# Reshaping a minibinder against Mu-like phage E16 protein

The target is Mu-like phage E16 protein.

Target sequence: MPPQTRQQMIQKIHIGKNELKMTQENYVRFLIDAVDKMSCSQMTDSELMTVLQAMKAKGFRVKSKQHGKKPNVGKFPENQVRQRYLDKIEAFLAEMKKPWAYAHGICKKSFGIDRLQWCTEDQLRKIVQMLAVMARRHGKPV

Starting minibinder: MESSYAERLEKFLAAVERFIKTRDQADLQEVMKLGGFDVDIEWLQQNPEARKVIEAFYDVFEEFIQ

The two are predicted to dock like this:
């Protein structure tokens, strides 16, 4: 059973259009190339999934892996430092083979904050420093 | 300001020892508030007891967050 509703899939396709910076003409061509339809309203749920997968392949080759959803602090310039810390946390989690839930747990236990994306720059820096130590400890044979 | 650095580090290590003993979340949060995770590597090489406390911290911490 798919975890997404039809409305959720359509919304994600529109987000993908915007994130890939497609013009309307490029978007319609993309849909035709993927499933031979001109609009999402003409598609089955299976065809909607095919479009989402095609968007992933075309420009959603994001660095996310199958270890949970990467937190997002937004695109504004004031969040660039926090985003860089989240990138470092992602790398350490991948090295340790731990999910994002592990890092959210650290944030909750250490600061009482449920989500990494709600942490300050200082809090994220401390988590990065701790993960660097823990990754070295995890990578050594016991 | 060597006394200020040393005083802050001493408070940090004391908070760490308290957390290791109590394993209480409030004590962990005090450790995190004080900070000291950027302690000088040369200082640690000259202070093996402090190094042992910090190593013990990570053993307890990793268990605590599971």
């Amino acid at each position: 059973m798919p975890p997404q509703t039809r409305q959720q899939m359509i919304q994600k396709i529109h987000i993908g259009k915007n994130e890939l910076k497609m013009t309307q003409e490029n978007y319609v061509r993309f849909l035709i190339d993927a499933v031979d339809k001109m609009s999402c309203s003409q598609m089955t749920d299976s065809e909607l999934m095919t479009v989402l997968q095609a968007m992933k392949a075309k420009g959603f080759r994001v660095k996310s892996k199958q270890h949970g959803k990467k937190p997002n602090v937004g695109k504004f310039p004031e969040n660039q430092v926090r985003q860089r810390y989240l990138d470092k946390i992602e790398a350490f989690l991948a090295e340790m083979k731990k999910p994002w839930a592990y890092a959210h747990g650290i944030c909750k236990k250490s600061f009482g904050i449920d989500r990494l994306q709600w942490c300050t720059e200082d809090q994220l820096r401390k988590i990065v420093q701790m993960l660097a130590v823990m990754a070295r400890r995890h990578g050594k044979p016991v | 300001m060597e006394s200020s650095y040393a005083e802050r580090l001493e408070k940090f290590l004391a908070a760490v020892e308290r957390f290791i003993k109590t394993r209480d979340q409030a004590d962990l949060q005090e450790v995190m508030k004080l900070g000291g995770f950027d302690v000088d590597i040369e200082w640690l090489q000259q202070n093996p007891e402090a190094r042992k406390v910090i190593e013990a911290f990570y053993d307890v911490f990793e268990e605590f967050i599971q």

All structures and changes in binding described here are computed, and none has been checked by experiment.

## 1. Leu28Phe + Gly35Val + Asp38Gly + Gln45Glu

What happens when the starting binder takes Leu28Phe + Gly35Val + Asp38Gly + Gln45Glu? Predicted affinity increases, and this mutant becomes the template, the design that later mutants are built on and compared with.

In the binder's second helix, Phe28 lies against target Lys109 and Ser110, as leucine did, while Val35 reaches target Gln129 and Met130, which glycine could not. Loop position 38 still only grazes the target. In the third helix, Glu45 forms a new salt bridge with target Arg136, and the binder shifts so that Ile41 meets target Val133 and Arg136. Added nonpolar contact and charge pairing plausibly help, though no single substitution can take the credit.

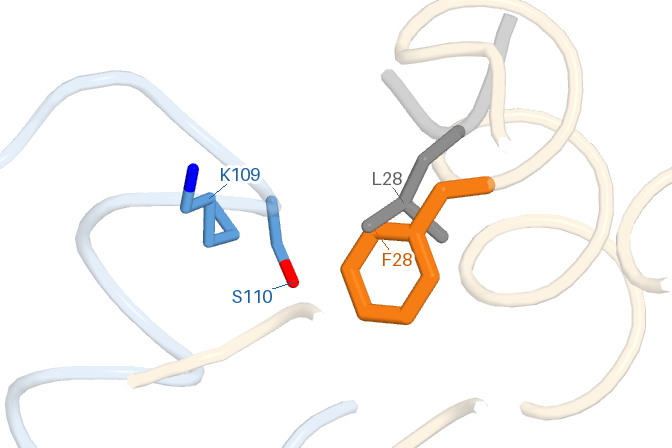
Leu28Phe beside target Lys109 and Ser110, with the old side chain gray, the new one orange and target residues blue. In every panel, a dashed line is a polar contact in that particular model; the description keeps to bonds found in a majority of the models.

## 2. Phe28Arg + Met32Gln + Val35Ile + Tyr58Ala

How does the template respond to Phe28Arg + Met32Gln + Val35Ile + Tyr58Ala? Predicted affinity drops sharply.

The model finds no reliable placement, so only the old contacts can guide us. Binder Met32 lay against target Ser110, Lys126 and Met130, and Tyr58, in the fourth helix, against target Met134 and Arg137. Making the first polar and truncating the second may weaken both patches, while arginine could be repelled by target Lys109.

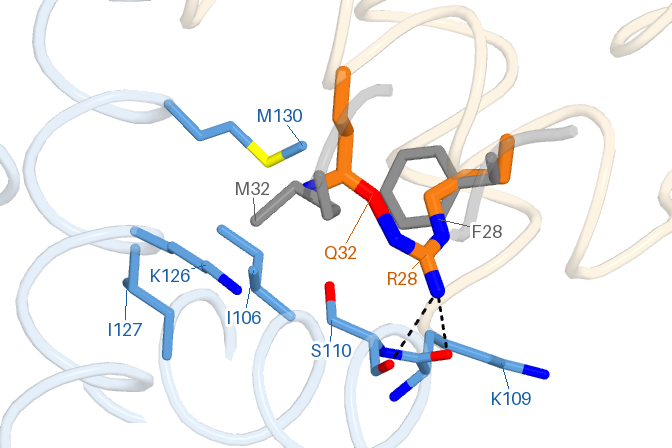
Met32Gln and Phe28Arg with target Lys109, Ser110, Lys126 and Met130.

## 3. Phe28Tyr + Glu45Arg

What should we expect of Phe28Tyr + Glu45Arg? The mutant is much less likely to bind, by the model.

Binder Tyr28 keeps the phenylalanine's contacts and adds a hydrogen bond to target Ser110. Arg45, however, puts a positive charge beside target Arg136, where glutamate made a salt bridge. Repulsion is the likeliest explanation, although the two substitutions are not tested separately.

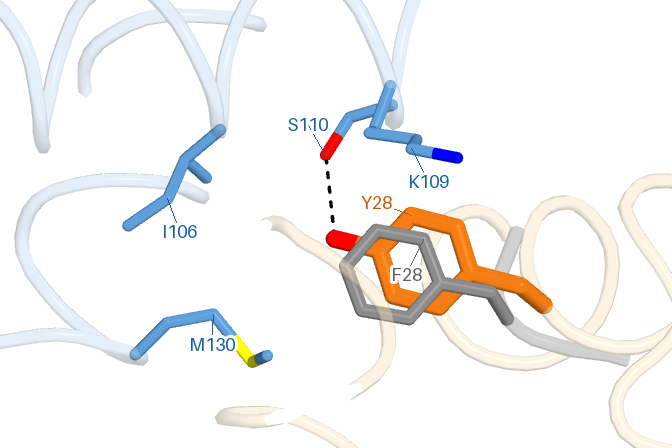
Phe28Tyr with target Ile106, Lys109, Ser110 and Met130.

## 4. Phe28Asp + Met32Leu + Ile41Met + Tyr58Met

Where does Phe28Asp + Met32Leu + Ile41Met + Tyr58Met lead? It is expected to reduce affinity greatly.

No trustworthy complex emerges. In the template, binder Ile41 rests on target Ala132, Val133 and Arg136, and Tyr58 hydrogen-bonds to the backbone of target Val133 and Arg137. Methionine has no hydroxyl for such bonds, and aspartate at 28 may be costly to shield from water, but the cause remains uncertain.

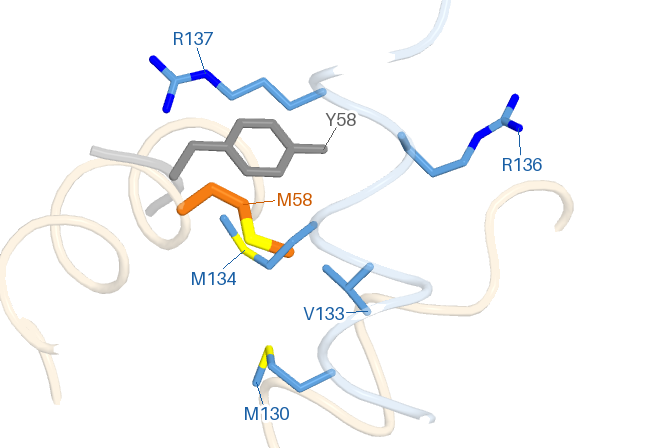
Tyr58Met near target Val133, Met134 and Arg137, with the mutant laid onto the template's pose.

## 5. Phe28Ala + Met32Leu

And what of Phe28Ala + Met32Leu? Predicted affinity is essentially unchanged, and the template stays.

Binder Ala28 only brushes target Ser110, but Gln25 and Gln29 now touch that serine. Leu32 keeps methionine's contacts with target Lys126 and Met130 and trades Ser110 for Phe111. The neighbors seem to compensate, so a ring at 28 is not indispensable.

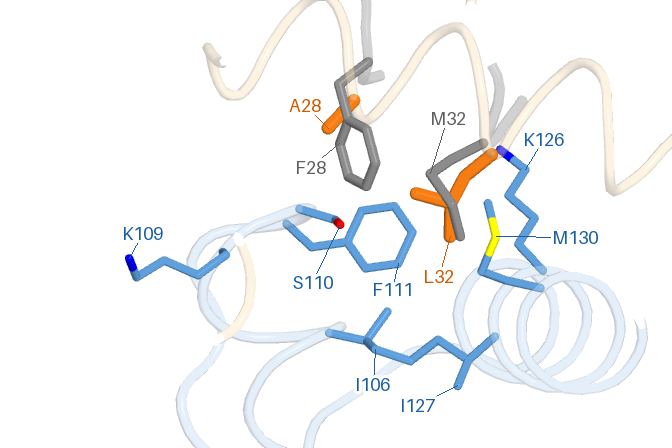
Met32Leu and Phe28Ala with target Lys109, Ser110, Phe111, Lys126 and Met130.

## 6. Met32Gln + Val35Trp

How does the second helix take Met32Gln + Val35Trp? By the model, binding becomes far less likely.

Binder Gln32 hydrogen-bonds to target Ser110 but gives up methionine's contacts with Lys126 and Met130. Trp35 lies against target Met130 and Val133, and binder Gly36 loses its backbone hydrogen bond to target Arg125. An amide probably suits this greasy patch poorly, and the bulky indole may displace the helix.

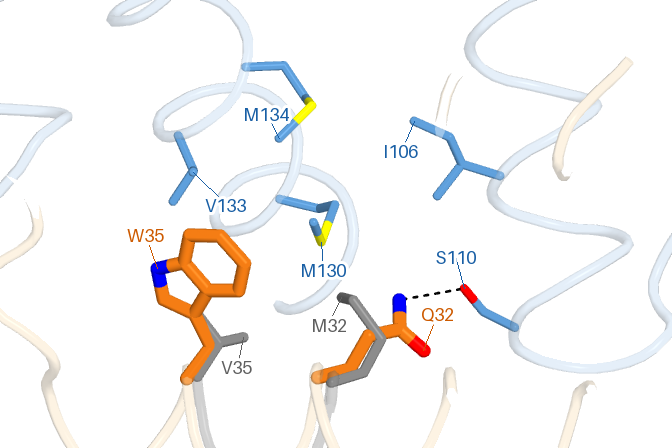
Met32Gln and Val35Trp with target Ser110, Met130 and Val133, with the old binder laid onto the new pose.

## 7. Phe28Trp + Gly36Asp + Asp59Trp + Glu62Val

What does Phe28Trp + Gly36Asp + Asp59Trp + Glu62Val do? A large decrease in affinity is predicted.

The binder's second helix gains links: Trp28 hydrogen-bonds to target Ser110, and Asp36 pairs with target Arg125. In the fourth helix, however, Trp59 and Val62 make no lasting contact. The acids they replace both paired with target Arg137, and Glu62 also engaged target Lys98, Tyr102 and Met134. Losing that network probably outweighs the gains.

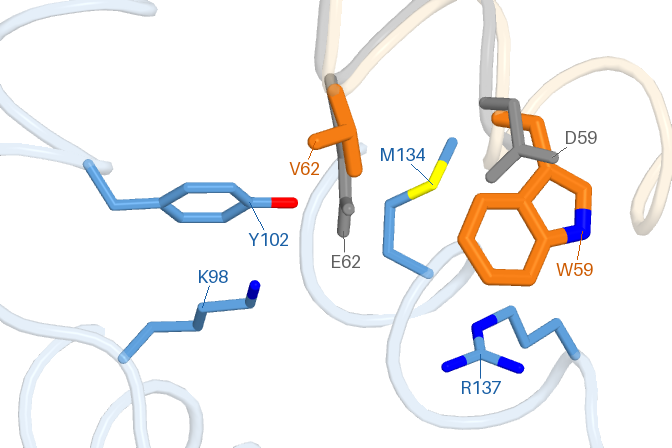
Glu62Val and Asp59Trp with target Lys98, Tyr102, Met134 and Arg137.

## 8. Phe28Gly + Asp59Gln

What follows from Phe28Gly + Asp59Gln? Predicted affinity falls steeply.

The binder has no dependable position on the target. Glycine removes the side chain that covered target Lys109 and Ser110, and glutamine cannot form a salt bridge with target Arg137. Since alanine was tolerated at 28 alongside Leu32, the lost charge or glycine's tendency to loosen a helix may matter more than the missing ring.

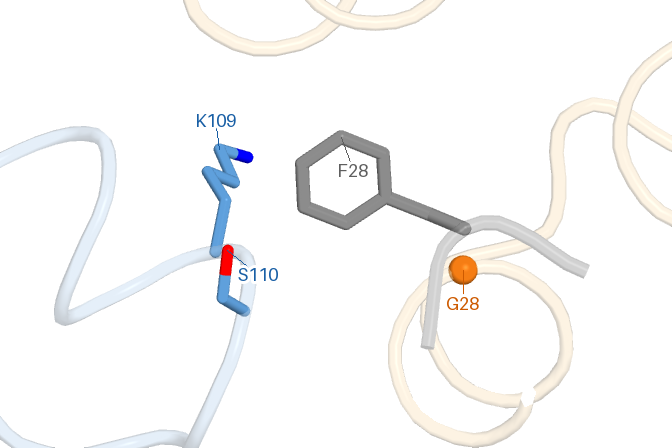
Phe28Gly beside target Lys109 and Ser110.

## 9. Phe28Leu + Tyr58Phe + Phe61Tyr + Phe64Gly

How do the aromatic positions respond to Phe28Leu + Tyr58Phe + Phe61Tyr + Phe64Gly? The set is expected to reduce affinity.

Binder Leu28 retains only target Lys109, and Gly64 loses that lysine altogether. Phe58 spreads over target Met130, Val133, Met134 and Arg137 but drops the tyrosine's hydrogen bonds. Tyr61 gains hydrogen bonds involving target Lys109 and Ser110 while leaving Ile106. Thinner nonpolar cover around target Ile106 and Lys109 may be the cost.

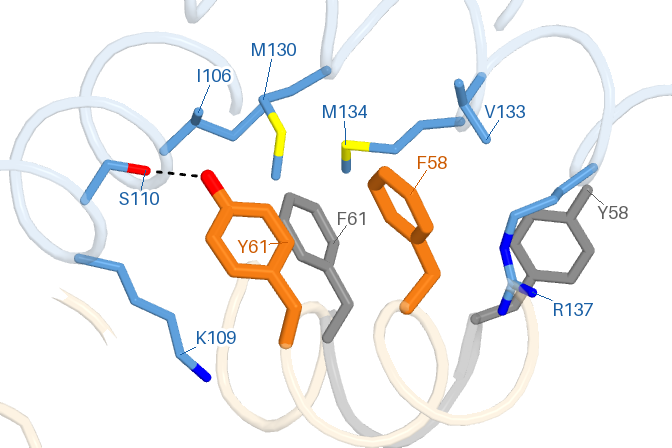
Phe61Tyr and Tyr58Phe with target Ile106, Lys109, Ser110, Met130, Met134 and Arg137.

## 10. Ile54Val + Phe64Ile

What comes of Ile54Val + Phe64Ile in the fourth helix? The model makes this mutant much less likely to bind.

Binder Val54, one carbon shorter, no longer reaches target Val133. Ile64 still touches target Lys109, but binder Gln25 loses its hydrogen bond to that lysine's backbone. These modest differences do not fully explain so large a drop.

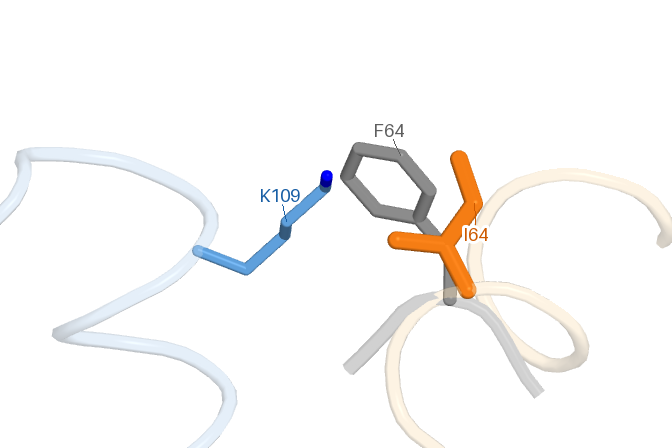
Phe64Ile beside target Lys109.

## 11. Met32Phe + Ile41Leu + Phe61Leu + Phe64Val

What if nonpolar residues are exchanged, as in Met32Phe + Ile41Leu + Phe61Leu + Phe64Val? Predicted affinity decreases greatly.

The model cannot settle on a bound arrangement. In the template, binder Met32 and Phe61 share target Met130, and Phe61 also covers target Ile106 and Met134. A rigid ring at 32 might crowd the site while smaller residues at 61 and 64 leave gaps. Shape appears to matter as well as hydrophobicity.

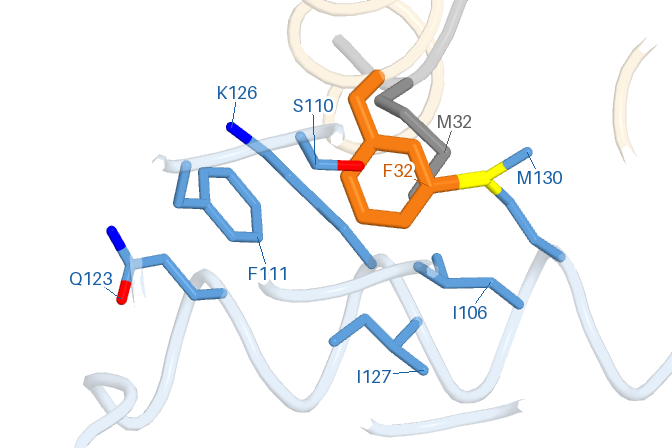
Met32Phe with target Ile106, Ser110, Phe111, Lys126 and Met130.

## 12. Glu45Ala + Ile65Val

How does Glu45Ala + Ile65Val fare? A strong reduction in affinity is expected.

Near the binder's C-terminus, Val65 keeps isoleucine's contacts with target Tyr102, Ile106 and Lys109. Ala45 touches target Val133 but forfeits the salt bridge to Arg136, and binder Val35 and Gly36 lose their contacts too. Together with mutant 3, this suggests that an acid at 45 helps seat the binder.

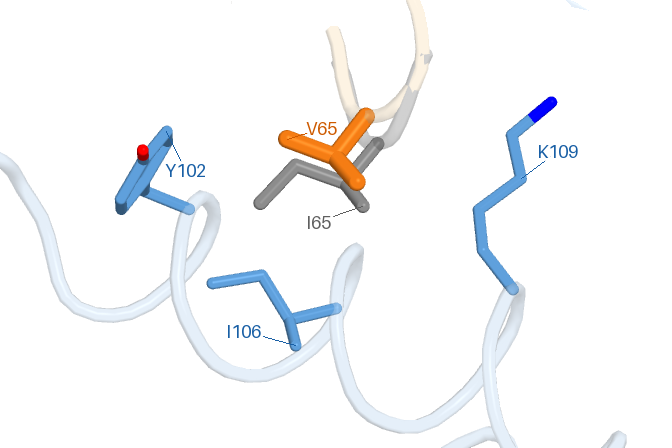
Ile65Val with target Tyr102, Ile106 and Lys109, with the old binder laid onto the new pose.

## 13. Met1Gly + Glu62Asp

What is the effect of Met1Gly + Glu62Asp? The pair is expected to enhance affinity, and this mutant becomes the new template.

Binder position 1 stays clear of the target either way. Asp62 keeps the salt bridges to target Lys98 and Arg137 and the hydrogen bond to Tyr102, losing only the contact with Met134. Binder Met32 also picks up target Ile127. The shorter acid may hold the same network with less flexibility, though a contribution from Gly1 cannot be excluded.

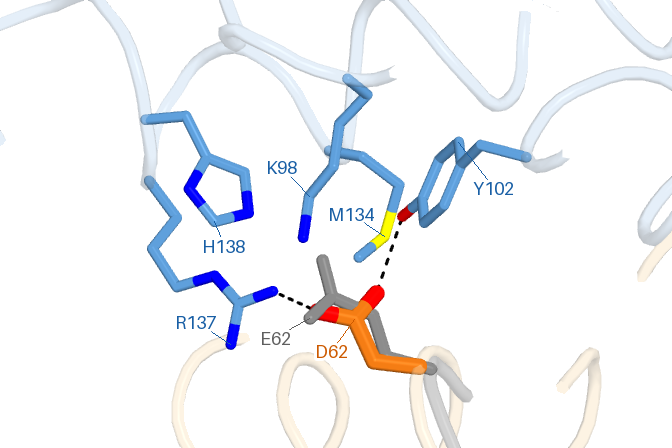
Glu62Asp with target Lys98, Tyr102, Met134 and Arg137.

## 14. Gln25Leu + Ile65Val

How does this template respond to Gln25Leu + Ile65Val? It is about as likely to bind as before, by the model, and the substitutions are not kept.

Binder Leu25 lies against target Lys109 instead of hydrogen-bonding to its backbone, and Gln29 takes over that bond. Val65 lets go of the lysine but holds target Tyr102 and Ile106. This edge seems adaptable, which also points to Glu45Ala as the likelier problem in mutant 12.

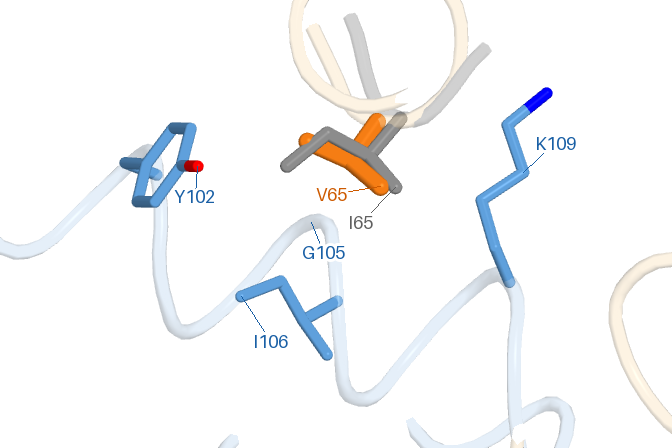
Ile65Val with target Tyr102, Gly105, Ile106 and Lys109.

## 15. Ala6Glu + Gln25Leu + Gly38Asp + Ile65Val

What about Ala6Glu + Gln25Leu + Gly38Asp + Ile65Val? Predicted affinity is far lower.

No convincing complex forms. The difference from mutant 14 is Ala6Glu + Gly38Asp, yet binder Ala6, in the first helix, is off the interface, and Gly38 only skims target Gln129. Contacts do not explain the result. Glycine may permit a useful loop shape, although the starting binder did dock with Asp38.

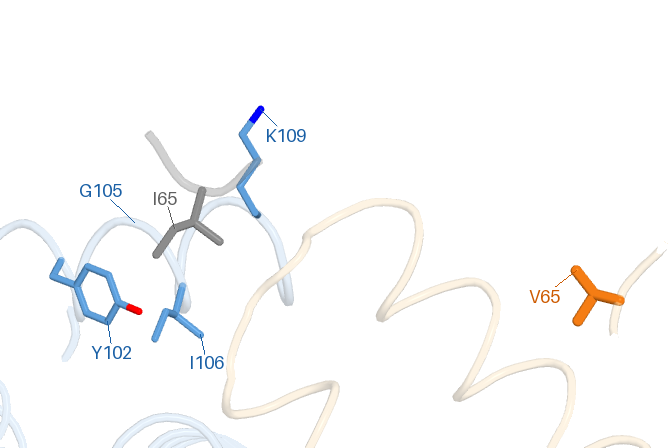
Ile65Val near target Tyr102, Ile106 and Lys109, with the mutant laid onto the template's pose.

## 16. Gly36Tyr + Tyr58Thr + Asp59Tyr + Asp62Glu

What does Gly36Tyr + Tyr58Thr + Asp59Tyr + Asp62Glu bring? The mutant is less likely to bind, by the model.

Binder Tyr36 loses the backbone hydrogen bond to target Arg125. Thr58, Tyr59 and Glu62 all relinquish target Arg137, though Glu62 keeps Lys98 and Tyr102. Binder Glu45 also loses its salt bridge to target Arg136. Leaving these arginines without their partners probably accounts for the decline.

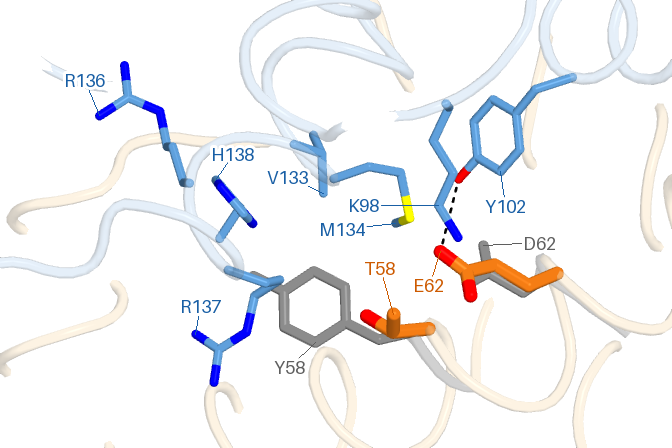
Asp62Glu and Tyr58Thr with target Lys98, Tyr102, Met134, Arg136 and Arg137.

## The resulting design

The best design is mutant 13, which carries Met1Gly + Leu28Phe + Gly35Val + Asp38Gly + Gln45Glu + Glu62Asp. It is much more likely to bind than the starting design, by the model, and its interface is predicted with confidence.

Final sequence: GESSYAERLEKFLAAVERFIKTRDQADFQEVMKLVGFGVDIEWLEQNPEARKVIEAFYDVFDEFIQ

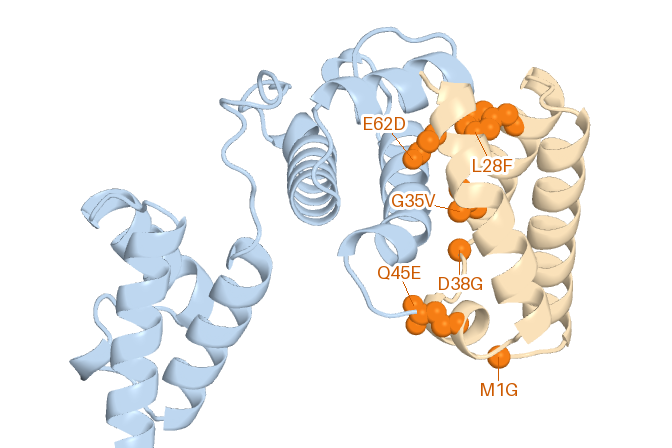
The whole final complex, with the target pale blue, the binder pale orange and side chains that differ from the start as orange spheres.

## What does this target want from a binder?

The predictions favor a closely fitted nonpolar center. Binder Met32, Val35, Phe57 and Phe61 gather around target Met130, Ile41 and Ile54 cover target Val133, and Tyr58 lies against target Met134 and Arg137. Phe28, Phe64 and Ile65 meet target Lys109.

Around that center, they favor acids facing the target's positive charges: binder Glu45 for Arg136, Asp59 for Arg137, and Asp62 for Lys98 and Arg137, with a hydrogen bond to Tyr102. Glycine is retained at 36, where its backbone bonds to target Arg125, and at 38.

There is some modelled latitude at binder positions 25, 28, 32 and 65, where certain pairs of aliphatic replacements are neutral. Although every substitution was tested in combination, the predictions argue against removing or reversing the acids, placing glutamine at 32, shrinking 54, 58 or 64, and putting glycine or a charge at 28.